User: What surface does this 72-residue minibinder cover on its target, a DUF1826 domain-containing protein from Alphaproteobacteria?

Target: MSATFLRLRLDVVTTNACRRFHIDAITARLVCTYRGTGTQYGVSTDGADPQRVFTVQTGSPILLRGTLWPAEPPSGLLHRSPPIEGTGETRLVLVLDPVTDPEDEL

Starting binder: QKKNVTVPVIVPLDPNMTEEEKQKVKEEAAEKIEKKLEKKGSEIPELISNKGELRKLMISFMSLFFHLFLNQ

Co-folded model of the target and the binder:
């Protein structure tokens, strides 16, 4: 891993931030939902939405490999924000990303 | 009506840090998050009433990140 910084981020979310299942264009991302419904994830072999969807337990971290992860085989795991819009729920989400140039990544 | 809020902090990820230095940067990062939340003027009551719990979680989370990324 060539990163020399990490970005710690606290997100306060009341919407369906990213509603589509996806993989991030980074090496990896560490996510923990401190309050509220956790990140949803599932495995897909063709890029379509996963047929089985799992939800990370609130308070539990998950390591999400991105497209730049340097190992084989590539992850087939997709993830998304849970659909909470309109429920009155507020999610508190901690996110850690590897960063190589903090001025470019802010 | 509340809107989505994002509060970022940059933390050094240096494999040569001592354990004492790692602890210091993690504590500083958690403090910066707390100060930025106050500056935005929009706080969730759960954050206010559980500041100690959130700080411990942030420090534990960064410790896990250090372990995963410095031991690769």
């Amino acid at each position: 891993m060539s990163a020399t910084f990490l970005r710690l981020r606290l997100d306060v979310v009341t919407t369906n931030a990213c509603r589509r299942f996806h993989i991030d264009a980074i090496t990896a991302r560490l996510v923990c939902t401190y309050r509220g419904t956790g990140t949803q994830y599932g495995v897909s072999t063709d890029g379509a939405d996963p047929q089985r969807v799992f939800t990370v337990q609130t308070g539990s971290p998950i390591l999400l490999r991105g497209t730049l992860w340097p190992a084989e085989p590539p992850s087939g795991l997709l993830h998304r924000s849970p659909p909470i819009e309109g429920t009155g729920e507020t999610r508190l989400v901690l996110v850690l990303d590897p960063v190589t140039d903090p001025e470019d990544e802010l | 009506q509340k809107k989505n809020v994002t509060v970022p902090v940059i933390v050094p990820l240096d494999p040569n840090m001592t354990e004492e230095e790692k602890q210091k940067v993690k504590e500083e990062a958690a403090e910066k998050i707390e100060k930025k939340l106050e500056k935005k003027g929009s706080e969730i009551p759960e954050l206010i009433s559980n500041k100690g719990e959130l700080r411990k979680l942030m420090i534990s989370f960064m410790s896990l990140f250090f372990h995963l990324f410095l031991n690769q």

Advisor: It covers a strand edge and the hydrophobic sheet face beside it. The binder's strand pairs with target Thr4 through Val12, while its helices lie over target leucines 6, 8, 10, 30, 94 and 96. All structures and outcomes here are computed predictions, not measurements. The starting binder is the baseline until a design beats it.

User: Binder Leu13 touches target Ala3, Thr4 and Phe5, and binder Phe65 spans target Leu6, Leu30 and Leu96 through Pro98. Does L13F/F65Q cost any binding?

Advisor: No, predicted binding holds, and the baseline stays. Phe13 keeps the backbone hydrogen bond to target Thr4. Gln65 retains only the leucine contacts, which may be enough.

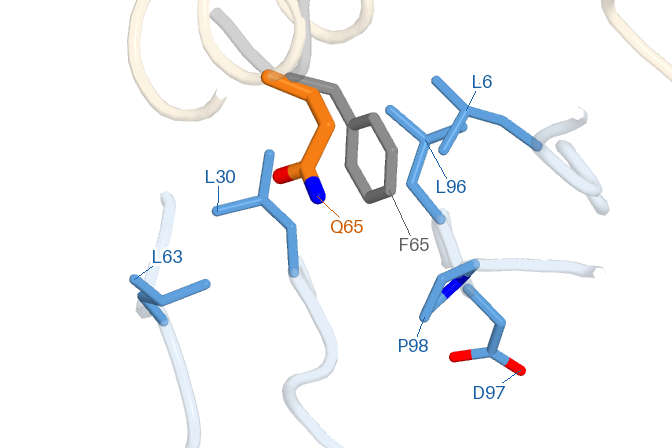
F65Q, old side chain gray and new orange, with target residues including Leu6, Leu30 and Leu96 in blue. Throughout, dashed lines are the polar contacts of just the one model drawn; the text goes by what most predictions agree on, which may be fewer bonds.

User: Binder Phe61 sits among target residues including Leu30, Cys32, Leu94 and Leu96, and binder Met62 meets target Leu8 and Leu96. Does F61W/M62V tend to improve or spoil binding?

Advisor: It tends to spoil predicted binding. Trp61 stays in the same patch and Val62 picks up target Leu6, but both lose target Leu96. Poorer fit is plausible, though neither swap can be blamed alone.

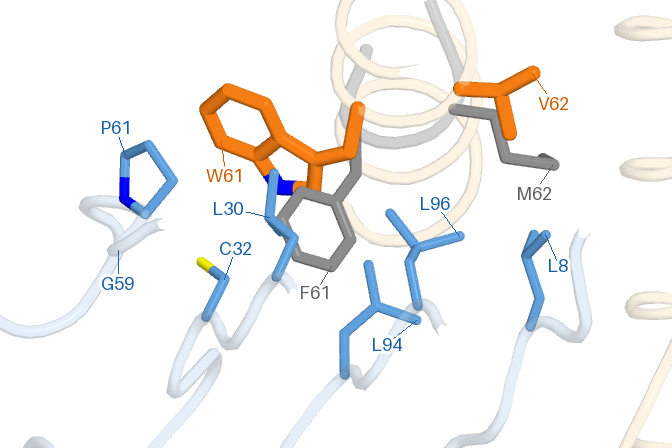
F61W/M62V with target Leu8, Leu30, Cys32, Leu94 and Leu96.

User: Binder Leu64 rests on target Leu30 and Pro61, beside binder Phe65 on the leucine patch. What's the verdict on L64E/F65L?

Advisor: Indifferent: no real predicted change. Glu64 still touches target Leu30, and Leu65 keeps target Leu6, Leu30 and Leu96, again suggesting the ring is dispensable.

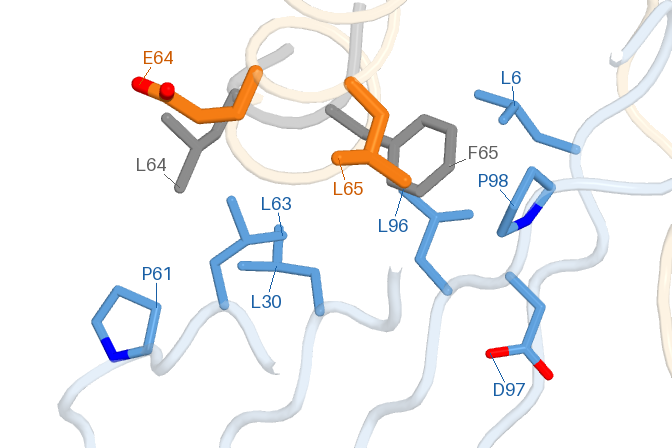
L64E/F65L with target Leu6, Leu30, Pro61 and Leu96.

User: Binder Val7 pairs its backbone with target Leu10, and binder Leu68 touches target Leu63. Does V7A/L68E cost us anything?

Advisor: No cost is predicted. Yet the binder shifts, and neither new residue keeps a consistent contact. The contacts don't explain this tolerance.

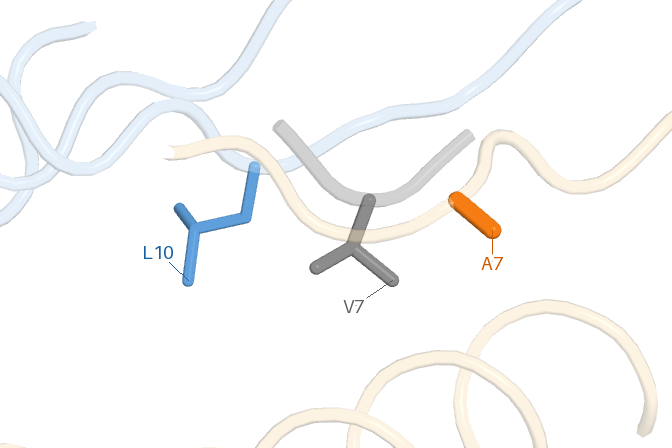
V7A beside target Leu10.

User: Binder Val9 and Leu13 form backbone hydrogen bonds with target Leu8 and Thr4, respectively. Does V9P/L13G help or harm binding?

Advisor: It harms modelled binding. The binder moves, Pro9 lands against target Ala3 and Phe5, and Gly13 loses its hold. Proline lacks the amide hydrogen used in strand pairing and glycine has no side chain to bury, so either could contribute.

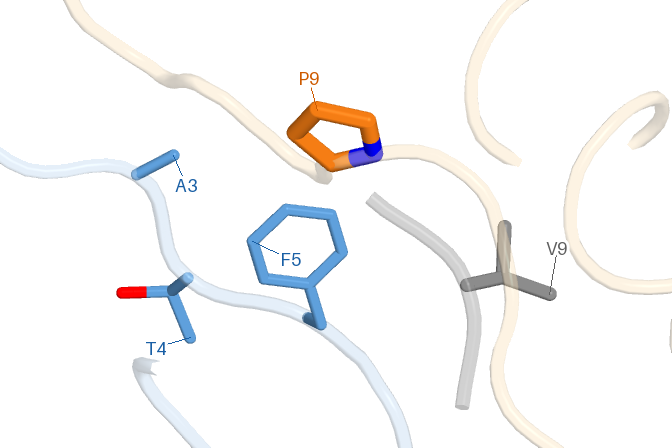
V9P, with the old binder overlaid on the new pose, near target Ala3, Thr4 and Phe5.

User: Binder Pro12 grazes target Thr4 and Phe5, and binder Ile44 leans on target Val12. What's the verdict on P12A/I44Q?

Advisor: Indifferent: computed binding is similar. Ala12 settles against target Phe5 while Gln44 only brushes target Val12, so a gain may offset a loss.

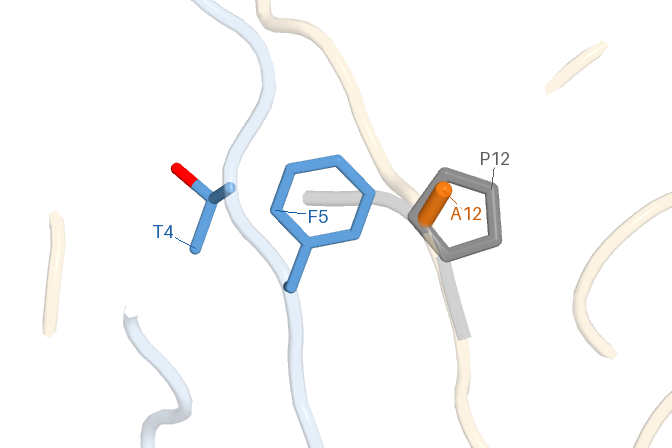
P12A beside target Thr4 and Phe5.

User: Binder Glu46 forms a salt bridge with target Arg35, and binder Met62 contacts target Leu8 and Leu96. Does E46Q/M62F cost binding?

Advisor: Yes, predicted binding weakens. Gln46 hardly reaches target Arg35, and Phe62 trades target Leu8 for Leu6. The bridge also disappears in earlier designs without penalty, which points tentatively to the rigid ring at 62.

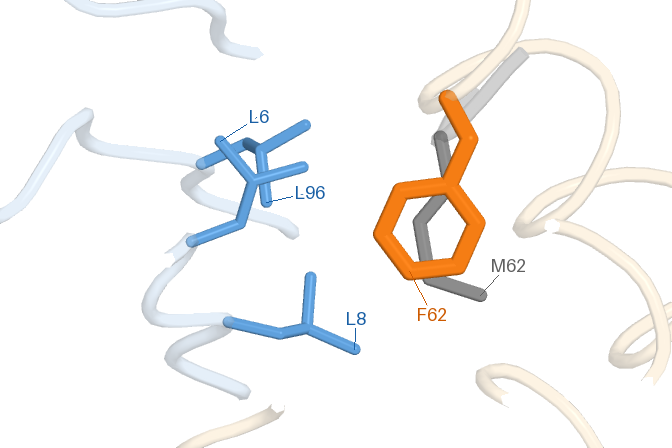
M62F with target Leu6, Leu8 and Leu96.

User: Binder Asn50 skims target Tyr34, and binder Leu68 meets target Leu63. Does N50H/L68I improve or spoil binding?

Advisor: It seems to do neither in the predictions. Ile68 loses its contact, and His50 bonds to target Tyr34 through its backbone, which probably doesn't require histidine.

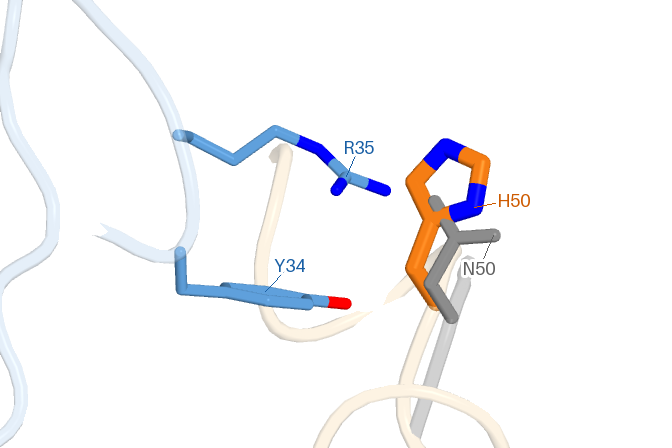
N50H near target Tyr34 and Arg35.

User: With binder Leu13 on target Ala3 through Phe5 and binder Phe65 on the leucine patch, what's the verdict on L13F/F65L?

Advisor: No real change in expected binding, so the starting binder remains the baseline. Phe13 covers target Thr4 through Leu6, and Leu65 keeps the leucines. Both sites appear to accept another sizeable hydrophobic residue.

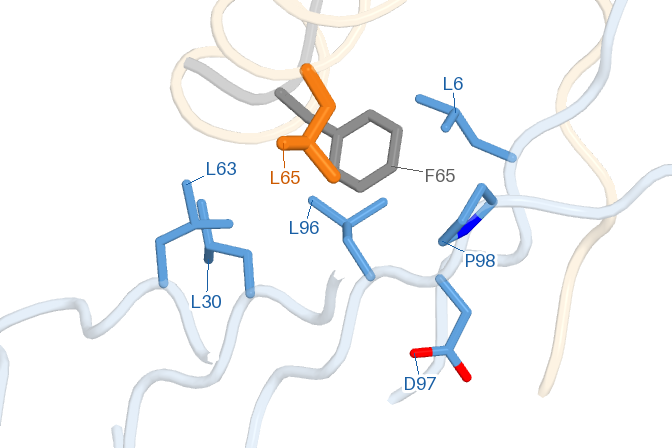
F65L with target Leu6, Leu30, Leu96 and Pro98.

User: Binder Ile33 presses on target Leu8 and Leu10, and binder Phe66 on target Leu6. Does I33A/F66M cost us anything?

Advisor: No, it gains predicted binding and becomes the baseline, carrying both swaps forward. Ala33 keeps target Leu10, Met66 only grazes target Leu6, and binder Pro12, Leu13 and Leu47 gain contacts with target Phe5, Leu6 and Thr90, respectively. Less bulk may let the binder settle better, but other contacts vanish and neither swap is tested alone.

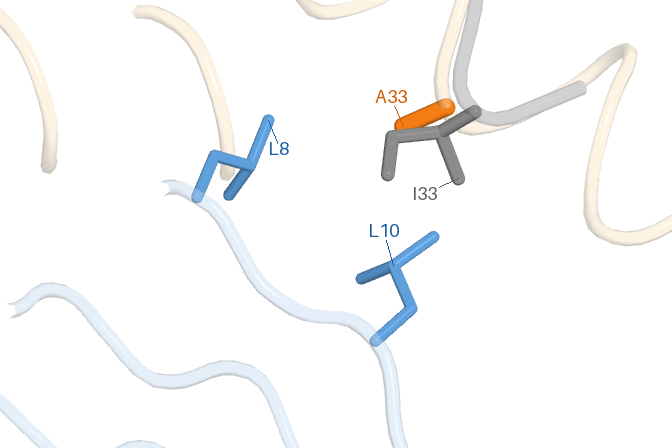
I33A beside target Leu8 and Leu10.

User: Binder Val5 pairs with target Val12, and binder Ile10 touches target Phe5, Arg7 and Pro102. Does V5I/I10M tend to help or hurt?

Advisor: Neither, by prediction, against the new baseline. Ile5 keeps the pairing and Met10 adds target Val99. These conservative swaps probably leave the strand's grip intact.

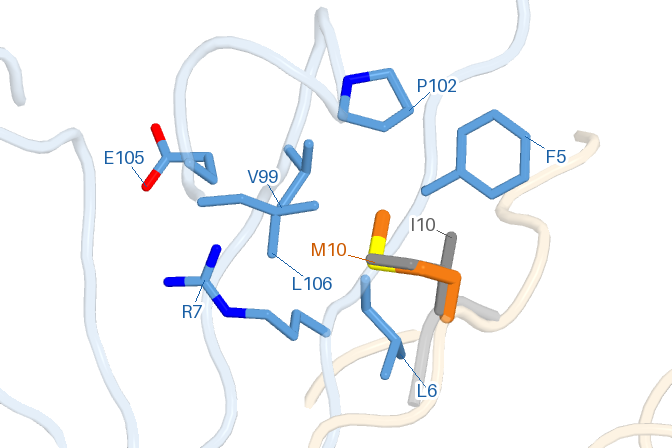
I10M with target Phe5, Arg7, Val99 and Pro102.

User: Binder Ile44 and Met66 now just brush target Val12 and Leu6, respectively. What's the verdict on I44V/M66L?

Advisor: Indifferent: modelled binding is about level. Neither new side chain consistently reaches the target, suggesting those light contacts contribute little.

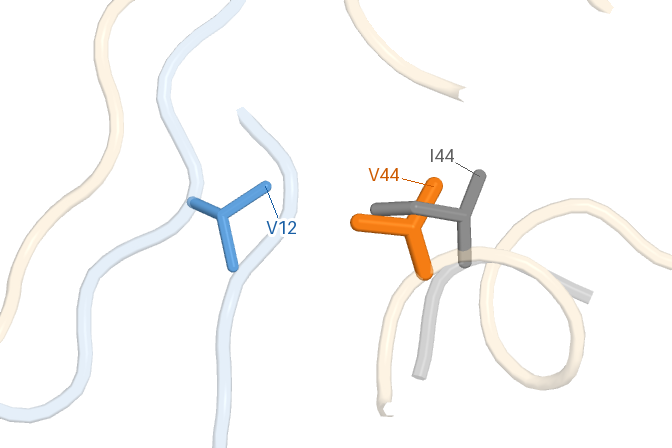
I44V near target Val12.

User: Binder Thr6 touches target Arg9 and hydrogen-bonds to target Asp11, while binder Phe69 meets target Met1 and Pro98. Is there a cost to T6N/F69Y?

Advisor: No, predicted binding holds. Asn6 preserves those contacts, and Tyr69 adds hydrogen bonds to target Thr27 and the backbone of target Ala28. These may merely replace bonds to water.

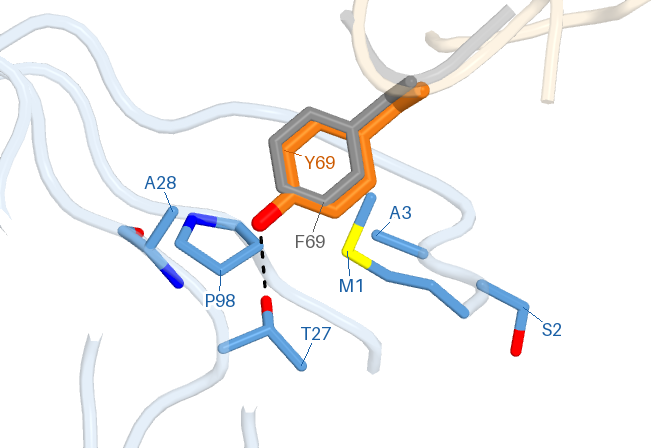
F69Y with target Met1, Thr27, Ala28 and Pro98.

User: Binder Ala33 rests on target Leu10, and binder Phe69 on target Met1 and Pro98. Does A33G/F69A improve or spoil binding?

Advisor: It is predicted to spoil it, so the baseline stays. Gly33 scarcely reaches target Leu10, and Ala69 only skims target Met1. Lost packing at either site could be responsible, and glycine may also loosen the helix.

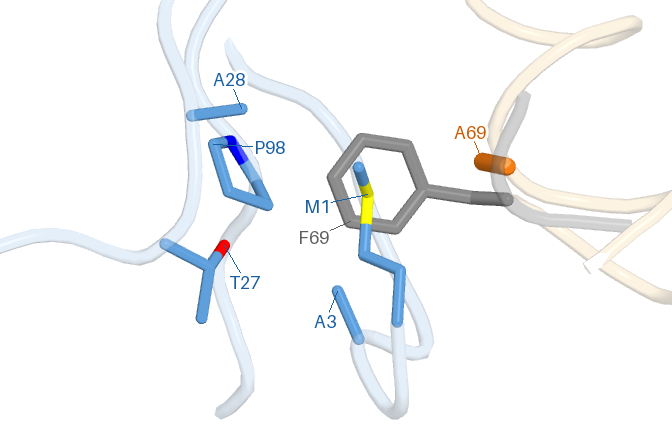
F69A with target Met1, Ala3 and Pro98.

User: Binder Leu68 touches target Leu63, while binder Gln72 has no lasting contact. What's the verdict on L68M/Q72F?

Advisor: No real change in computed binding. Met68 keeps target Leu63 and Phe72 finds no stable partner, so the added ring probably buries little.

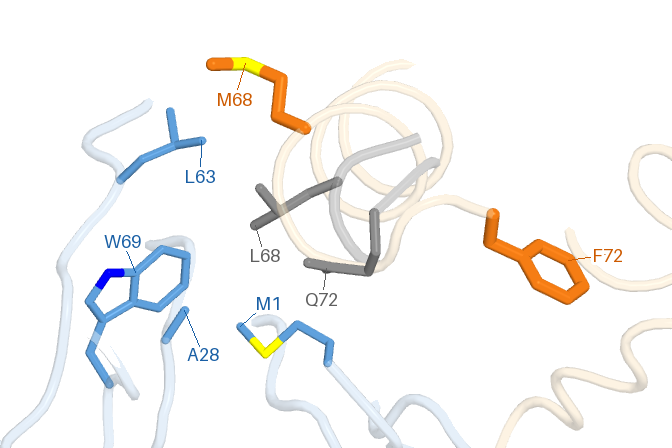
L68M/Q72F with target Met1, Ala28, Leu63 and Trp69.

User: Binder Lys2 grazes target Thr90, and binder Leu57 lies against target Tyr34. Does K2F/L57K cost any binding?

Advisor: No, it gains predicted binding and becomes the baseline. Phe2 rests on target Thr14, while Lys57 keeps target Tyr34 and hydrogen-bonds to the backbone of target Gly59. Lysine's long carbon chain and charged tip plausibly suit this edge of the hydrophobic face, though either swap could supply the gain.

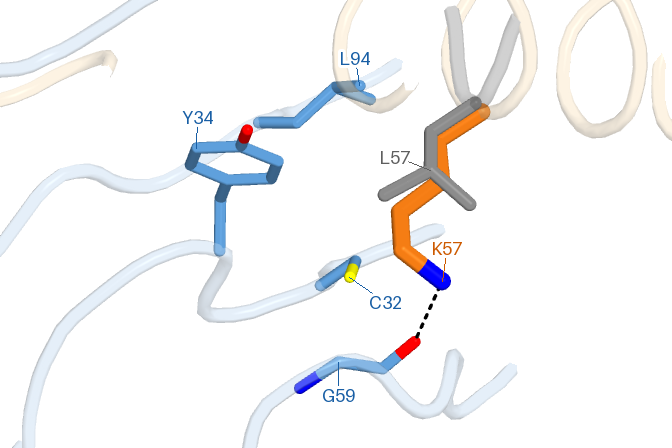
L57K with target Cys32, Tyr34, Gly59 and Leu94.

User: Which design comes out best overall?

Advisor: The one carrying K2F/I33A/L57K/F66M. It is predicted to bind far better than the start, and its interface is modelled with confidence.

Final binder: QFKNVTVPVIVPLDPNMTEEEKQKVKEEAAEKAEKKLEKKGSEIPELISNKGELRKKMISFMSLFMHLFLNQ

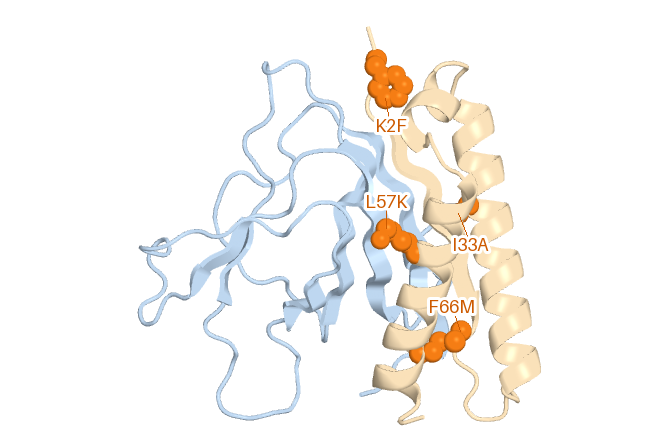
The final complex, target pale blue and binder pale orange, with the K2F/I33A/L57K/F66M side chains as orange spheres.

User: What does this target want from a binder?

Advisor: The predictions favor a strand paired along the target's edge through binder Val5, Val7, Val9 and Val11, followed by leucine or phenylalanine at 13. Over the target's leucine-rich face, they favor a hydrophobic helix bearing Met58, Phe61 and a flexible Met62, with an aromatic residue at 69. Binder position 65 makes broad contact but tolerates leucine or glutamine, and 68 is also forgiving.

The predicted gains come in pairs: a small Ala33 with Met66, and an aromatic Phe2 with Lys57, which reaches the target's backbone. Extra hydrogen bonds do not guarantee improvement, and the salt bridge to target Arg35 appears optional.

The warnings also rest on paired swaps. In the binder, the predictions favor avoiding proline at 9 with glycine at 13, tryptophan at 61 with valine at 62, glutamine at 46 with phenylalanine at 62, and trimming 33 and 69 to glycine and alanine.